A phenylalanine on a loop near the start of the chain is the landmark of this site on an AhpD family alkylhydroperoxidase from Actinomycetes. The binder is a minibinder of 73 residues in three helices. All structures and binding outcomes here are computed predictions, not measurements.

The target sequence: MATDHAHAGFDVPAGSDPLGRPVDGSLLGKFIGAAFDGCTSCQDAHLTILVQDAPTTARLVELACVGVQQAMGGLPANLTDLASSDPSSREFRLLVAAGLHEGNDVMWARCAEMAPVERRAAANTAADLLVGLMS

The starting binder: DRYRRITRRARRLIRRAYRILRRGGSRREIEEVAREMEELIEEFEELYREIASDDIIVIMLVLKMLKVRLIKQ

Modelled complex:
Amino acid sequence: MATDHAHAGFDVPAGSDPLGRPVDGSLLGKFIGAAFDGCTSCQDAHLTILVQDAPTTARLVELACVGVQQAMGGLPANLTDLASSDPSSREFRLLVAAGLHEGNDVMWARCAEMAPVERRAAANTAADLLVGLMS
Amino acid sequence: DRYRRITRRARRLIRRAYRILRRGGSRREIEEVAREMEELIEEFEELYREIASDDIIVIMLVLKMLKVRLIKQ
């Protein structure tokens, strides 16, 4: 079990989800905090737990999209193009495409259908985007 | 619009924080930036209660994370 390094820790709000999907905002905040500090050992420790929690993973992807849209005035096409050679993971792009074209509930359902390794790839892309947006 | 004015303040403060983290800053400058970040976080929390927008959550995340990094080494 990894020894804690003191990174930012805060509860990320679940948002206005009428379905009340159980999001672990504290875990999400810790993962983002570790990613922001570039601490790969803490990031990996939190990610091991996070990938078993599909709603929390979906929320992370959701926030990354909000951040990109806020910074760029829209979602770049490469973040939804499944054939793209973009550095973003294919798993992230699948979820974003589902949310954009089929609706947010479909994106959350697709995230729940993913294996943990797939959610790991999507979560890492989401964290990279969030870290990169405010530099 | 209130949201846009506060967001522009936040972005300027975030850029200043990153400059301090890269190049250093005086104790006084760091304390000033951290205090201003606390004020902005509270303003965004109030706005979030009125307008539950994820845009506000993203900005607050960055402000909270940078404040912690500025205060500790």

That phenylalanine is the target's F10. Nearby target helices offer nonpolar residues, including I32, F36, L63, V66 and M134, and polar ones, including R59 and Q70. The binder meets them mainly with its third helix. Every swap is in the binder, and each mutant is compared with the parent sequence, the best design up to that point.

## R11K and D54P

What happens with R11K in the first helix and D54P in the third?

The pair is predicted to be severely damaging, and the mutant has no reliable bound position. Binder R11 has no steady contact, but D54 forms a salt bridge with target R59 and rests against L63 and V66. Proline removes that charge and constrains the backbone, making it the likelier cause.

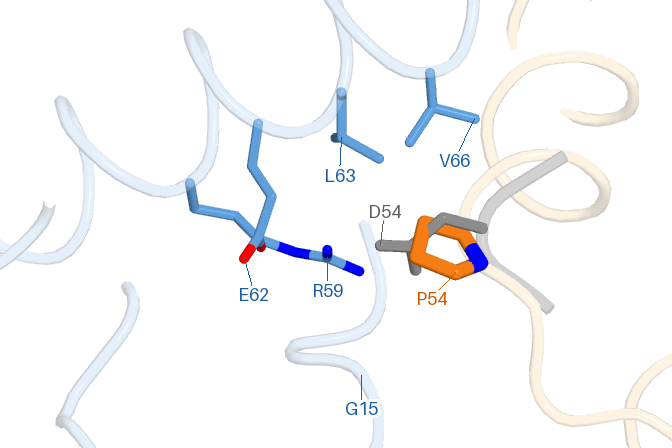
D54P laid onto the parent's pose near target R59, E62, L63 and V66, with the old side chain gray, the new one orange and target residues blue. Here and below, any dashes link polar atoms that lie close in one sampled model; the text counts only contacts that most of the models share.

## I6L and K64A

How does the binder fare with I6L and K64A?

These swaps are predicted to be advantageous, and both enter the parent sequence. Position 6, in the first helix, has no lasting contact either way. On the third helix, alanine touches target F10 as lysine does, and binder R69 gains a hydrogen bond to the backbone of target F36. A small nonpolar group may suit the F10 ring better than a long charged one, though neither swap is tested alone.

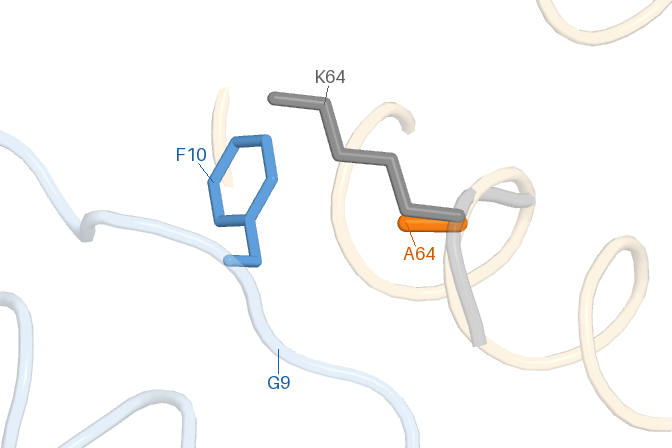
K64A beside target G9 and F10.

## M60K and R69A

What follows from M60K and R69A, both in the third helix?

The prediction is a strongly damaging change, with no dependable binding arrangement. Binder M60 lies against target F10, so lysine brings charge to a nonpolar contact. R69 leans on target F36 and hydrogen bonds to its backbone, a bond alanine's side chain cannot make. Either swap could be responsible.

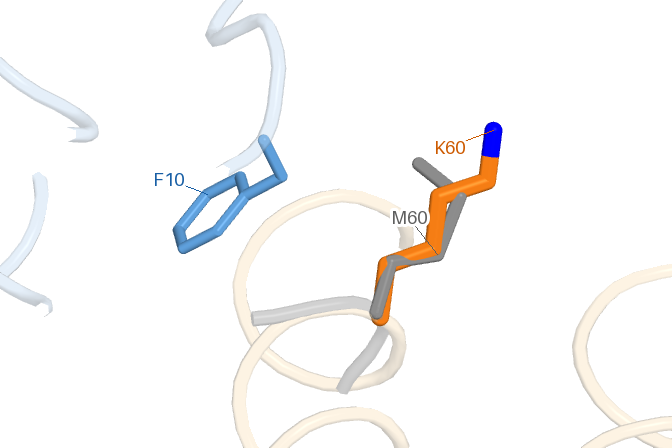
M60K next to target F10.

## D54N and M60K

And if M60K is paired with D54N?

This too is predicted to be highly damaging, and the binder's placement becomes uncertain. Asparagine keeps roughly the shape of aspartate but lacks the charge that pairs with target R59, while lysine again replaces the methionine beside target F10. Its presence in both mutants casts suspicion on M60K without isolating it.

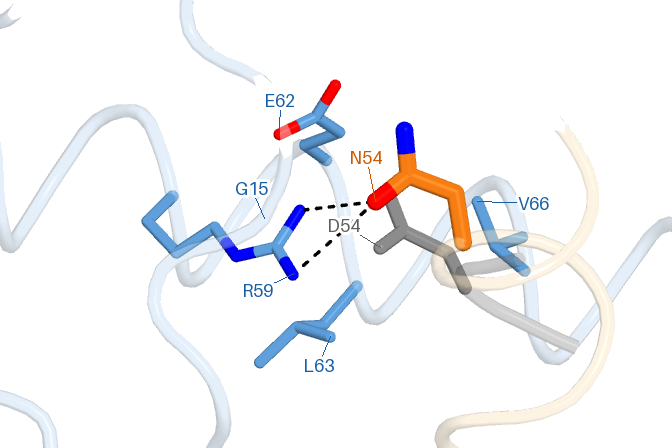
D54N among target R59, E62, L63 and V66.

## Y3W and I57V

What do Y3W and I57V do together?

They are predicted to be greatly advantageous, and this mutant becomes the parent sequence. In the first helix, Y3 only grazes target Q70, and tryptophan has no steady contact. In the third, valine keeps isoleucine's contacts with target P13 and L63 using one carbon fewer. Binder Y18 loses a hydrogen bond to the backbone of target S135. Valine may fit more comfortably, but the contacts do not explain so large a gain.

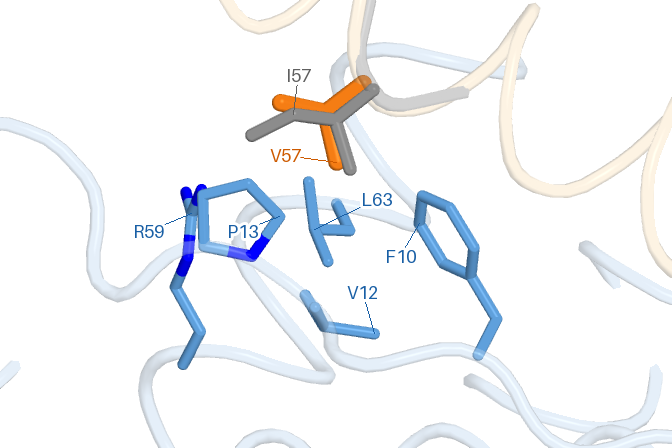
I57V with target F10, V12, P13, R59 and L63.

## W3L and L61W

How do W3L and L61W compare with the parent sequence?

They are predicted to be very damaging, and no convincing complex emerges. Binder W3 has no regular partner to lose, whereas L61, midway along the third helix, nestles against target F10 and I32. Tryptophan's double ring is probably too bulky for that space, even though it is hydrophobic.

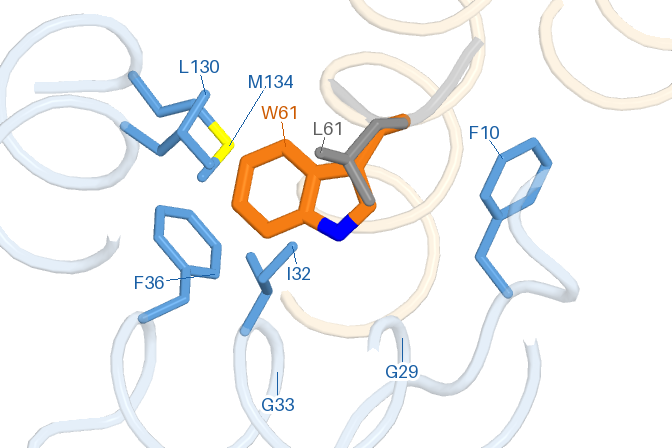
L61W overlaid on the parent's pose, with target F10, I32, F36, L130 and M134.

## V58T and R69W

What comes of V58T and R69W on the third helix?

A heavily damaging effect is predicted, leaving the binding geometry unresolved. Binder V58 sits against target V66 and G67, where threonine would bring a hydroxyl into a nonpolar contact. Tryptophan at 69 might still meet target F36, but is unlikely to reproduce arginine's hydrogen bond to its backbone. The two effects cannot be separated.

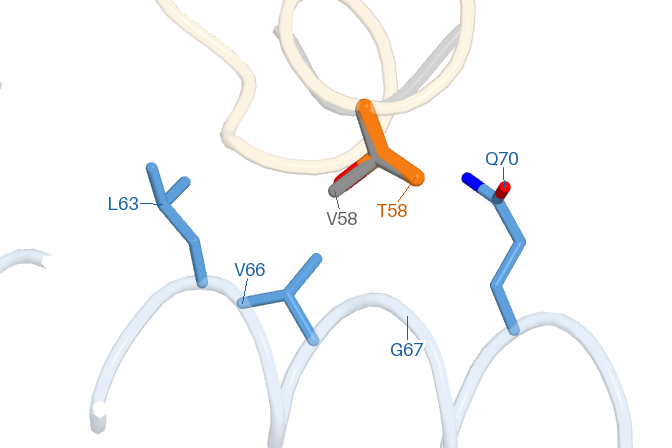
V58T placed on the parent's pose, near target L63, V66, G67 and Q70.

## Y18E and M60K

What if Y18E accompanies M60K?

The mutant is predicted to be severely damaging to binding. In the first helix, Y18 rests on target M134 and hydrogen bonds to its backbone, while glutamate hardly reaches it. K60 gives up methionine's contact with target F10. Elsewhere, binder L66 gains contact with target M134 as M65 loses it. Both new charges seem poorly matched to these uncharged partners.

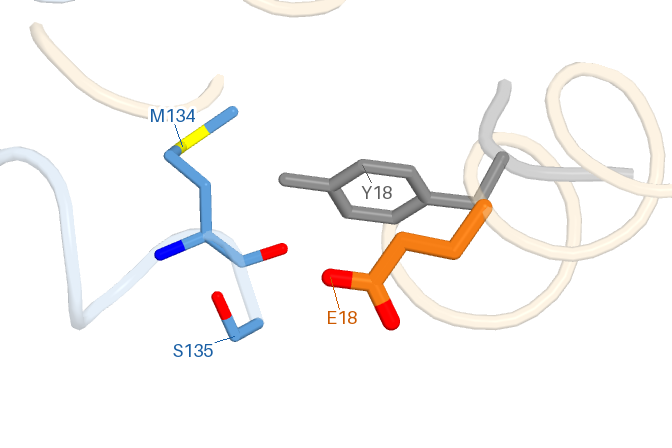
Y18E beside target M134 and S135.

## L61R and R69E

How does the third helix respond to L61R and R69E?

Together they are predicted to be strongly damaging, with no trustworthy fit to the target. Arginine at 61 would push a charge toward the nonpolar target residues F10 and I32. Glutamate at 69 reverses the charge and cannot donate a hydrogen bond to the backbone of target F36. Each is a plausible cause.

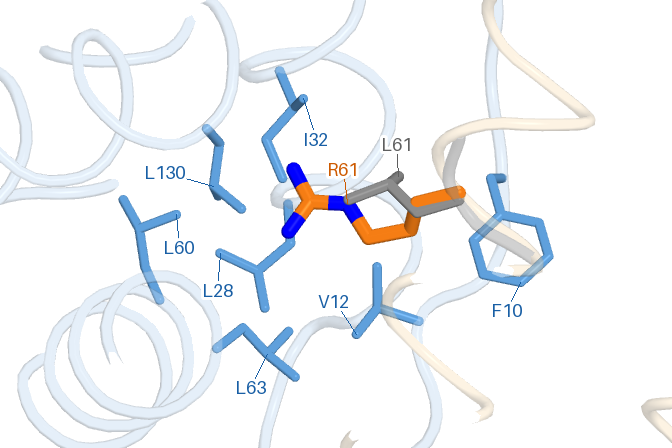
L61R superimposed on the parent's pose, among target F10, V12, I32, L63 and L130.

## D54N and M65Q

What about two amide side chains, from D54N and M65Q?

These are predicted to be highly damaging, and the mutant cannot be placed with confidence. Binder M65 reaches from the third helix to target A8, I32, G33, F36 and M134. Glutamine is similar in length, but its polar tip probably suits this greasy patch poorly. D54N also removes the charge facing target R59.

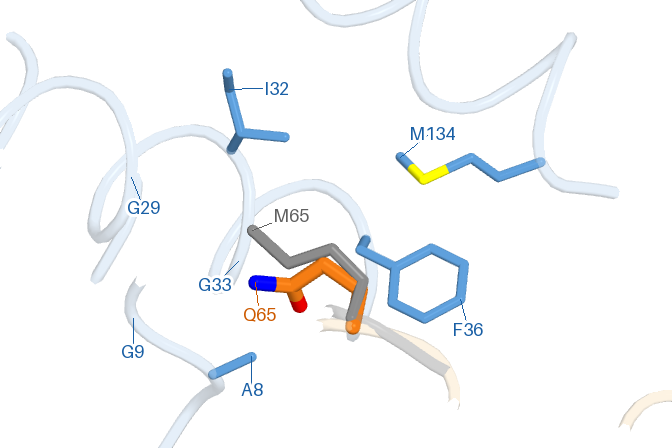
M65Q laid onto the parent's pose, with target A8, I32, G33, F36 and M134.

## D54Y and D55L

What happens when neighboring aspartates change through D54Y and D55L?

The outcome is predicted to be very damaging, with no clear bound arrangement. Early in the binder's third helix, D54 pairs with target R59, and D55 hydrogen bonds to target Q70 through both backbone and side chain. Tyrosine and leucine replace small acidic groups with uncharged bulk, which likely disrupts this polar anchorage.

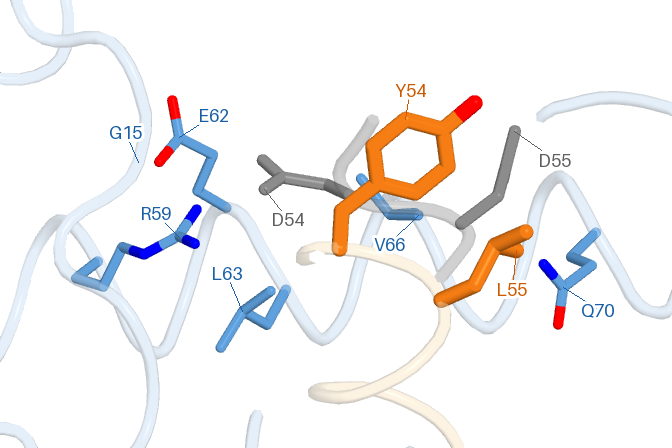
D54Y and D55L overlaid on the parent's pose, near target R59, E62, V66 and Q70.

## Y18Q and L66I

Where do Y18Q and L66I leave the design?

The pair is predicted to be advantageous and is carried into the parent sequence. Glutamine keeps the hydrogen bond to the backbone of target M134 without tyrosine's ring packing. On the third helix, L66 brushes target F36, and isoleucine brushes M134 as well. Binder V58 gains contact with target L63, and binder M65 with target G29, so the benefit may come from the helix settling more closely.

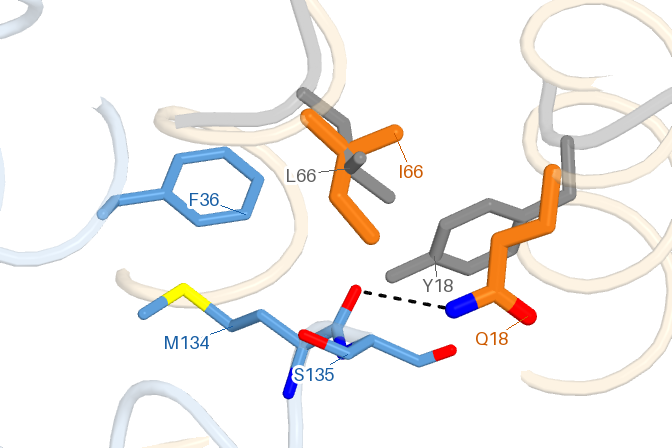
Y18Q and L66I with target F36, M134 and S135.

## M60F and R69Y

What is the effect of the aromatic swaps M60F and R69Y?

It is predicted to be severely damaging, and the way the mutant would bind is unclear. In the current parent sequence, R69 has a salt bridge with target D37 as well as its packing and hydrogen bond at F36. Tyrosine cannot supply that charge. Phenylalanine at 60 stays nonpolar, but may be too rigid to follow methionine against target F10.

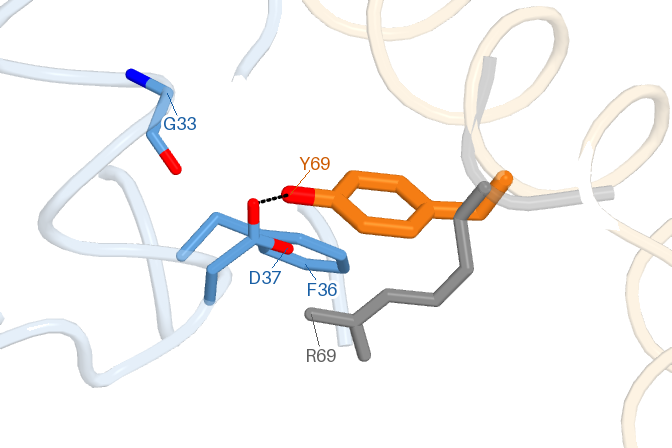
R69Y near target G33, F36 and D37.

## Q18E and R69A

How does a mutant with Q18E and R69A rank?

It falls below the parent sequence, as the swaps are predicted to be damaging. Glutamate lacks glutamine's hydrogen bond donor and only skims target M134 and S135. Alanine still touches target F36, but loses the backbone hydrogen bond and the salt bridge with D37. A new contact between binder L61 and target M134 apparently does not make up for these polar losses.

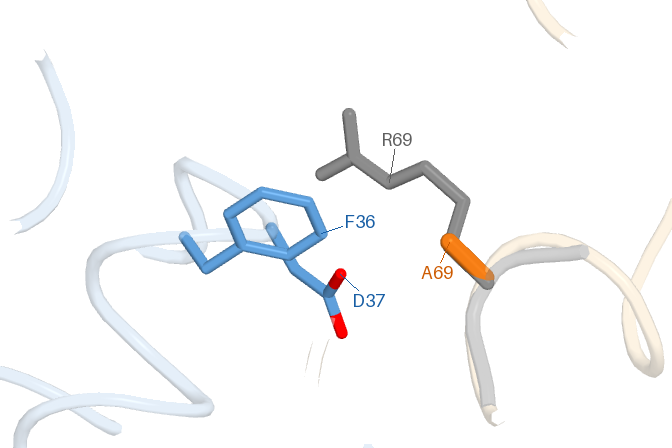
R69A beside target F36 and D37.

## I56Q and L61I

What do I56Q and L61I do in the third helix?

Their combination is predicted to be strongly damaging, and yields no credible complex. Binder I56 makes only glancing contact with target Q70, while L61 lies against target F10 and I32. Isoleucine branches closer to the backbone than leucine and may fit badly there, but a cost from I56Q cannot be excluded.

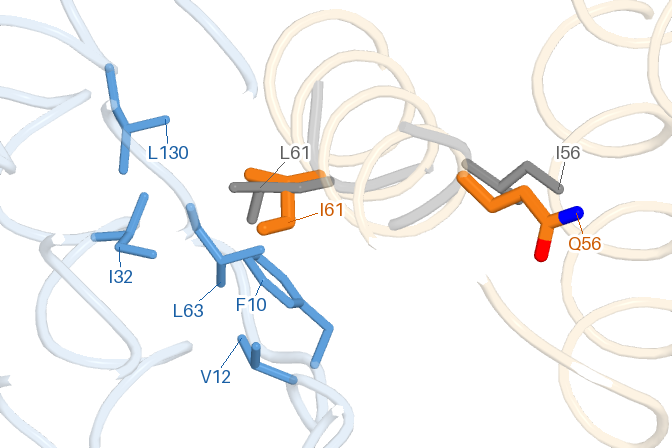
L61I and I56Q, with target F10, V12, I32, L63 and L130.

## I56Q and K72I

And when I56Q comes with K72I?

Again the swaps are predicted to be highly damaging. At the end of the third helix, K72 hydrogen bonds to the backbone of target A6, whereas isoleucine finds no steady partner. Q56 loses the faint touch on target Q70, and binder A64 parts from target F10. A looser hold on the target's loop could explain this, although I56Q, common to both mutants, may matter more than its contacts suggest.

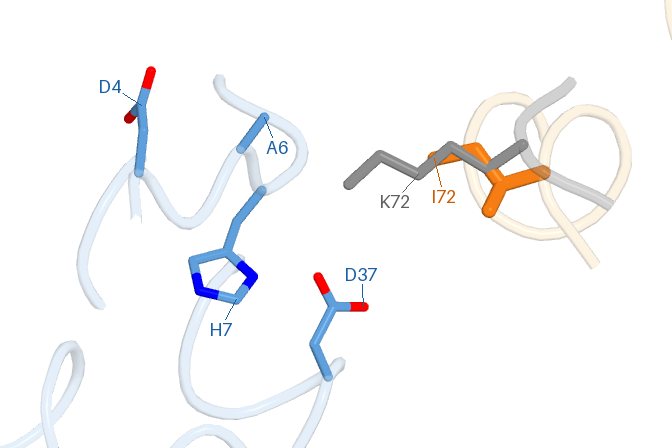
K72I near target D4, A6, H7 and D37.

## D54T and D55S

What if D54T and D55S put hydroxyls in place of the acids?

The change is predicted to be very damaging. Threonine hydrogen bonds to target R59 and touches V66, but loses the salt bridge and the L63 contact. Serine keeps a hydrogen bond to target Q70 without the backbone bond or packing, and binder V58 also loses touch with Q70. Polarity alone seems insufficient at this pair of positions.

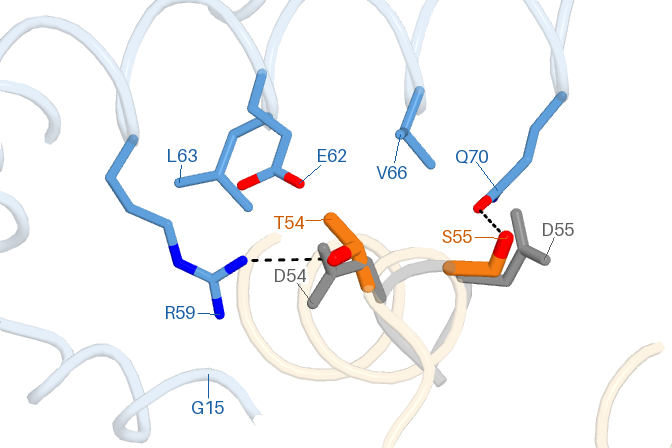
D54T and D55S facing target R59, E62, L63, V66 and Q70.

## V57G and L61M

How does the interface take V57G and L61M?

They are predicted to be tolerated, ranking about level with the parent sequence, which stays unchanged. Glycine leaves target L63 and scarcely meets P13, while methionine contacts target V12 and P13 instead of F10 and I32.

The binder shifts. Its W3 now meets target Q70, and its R11 bonds to the Q70 backbone and touches target A71. These gains may offset the lost contacts of binder Q18, Y48 and D54 with target M134, P13 and L63, respectively.

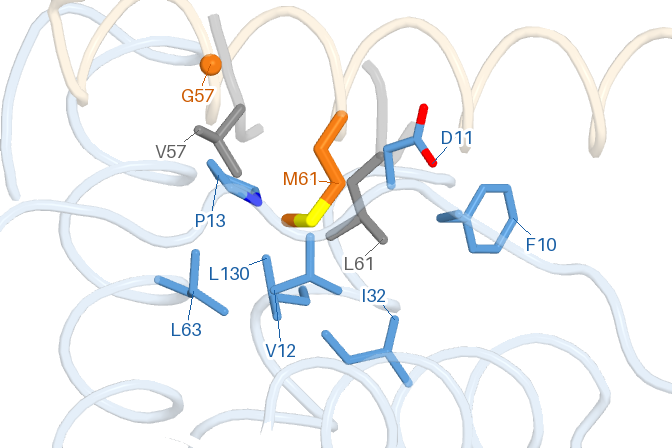
L61M and V57G with target F10, V12, P13, I32 and L63.

## Q18H and A64F

What results from Q18H and A64F?

This pair is predicted to be tolerated, with no clear change, and is not kept. Histidine preserves the hydrogen bond to the backbone of target M134 and adds contact with S135. Phenylalanine extends alanine's contact with target F10 to A8 and G9. Binder M65, however, loses target A8, G29 and I32, so the gains and losses may cancel.

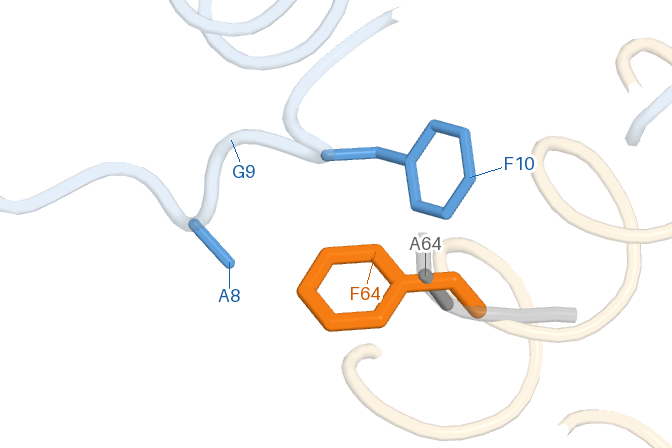
A64F alongside target A8, G9 and F10.

## What the target asks of a binder

The best design overall carries Y3W, I6L, Y18Q, I57V, K64A and L66I. It is predicted to be far better than the start, with a confidently modelled interface.

Its sequence: DRWRRLTRRARRLIRRAQRILRRGGSRREIEEVAREMEELIEEFEELYREIASDDIVVIMLVLAMIKVRLIKQ

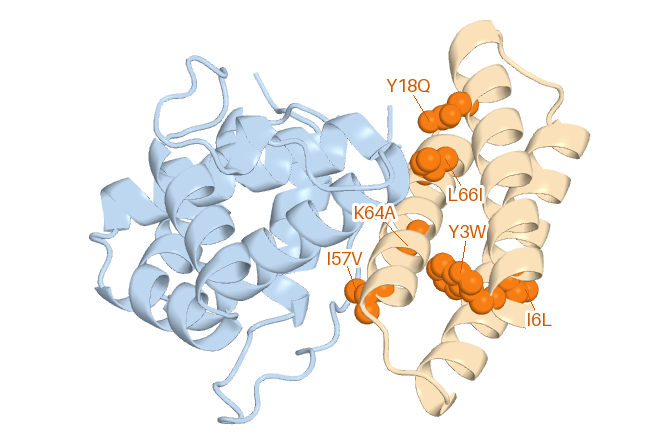
The whole final complex, with the target pale blue, the binder pale orange and side chains that differ from the start as orange spheres.

The predictions favor a third helix with a nonpolar middle. Binder M60, L61 and A64 gather around target F10, V57 and V58 cover the surface around target L63, and M65 spans the patch containing target I32, F36 and M134. Position 61 appears to suit leucine, or methionine in a shifted pose, while 64 accepts alanine or phenylalanine.

They also favor polar anchors around that middle: aspartates at binder 54 and 55 for target R59 and Q70, arginine at 69 for target F36 and D37, and lysine at 72 for the backbone of target A6. On the first helix, position 18 suits a neutral hydrogen bond donor for the backbone of target M134.

Because the swaps come in pairs, individual preferences remain inferences. With that caution, the predictions argue against charge at 60 or 61, tryptophan or isoleucine at 61, polar groups at 56, 58 or 65, glutamate at 18, and removal of the charged anchors.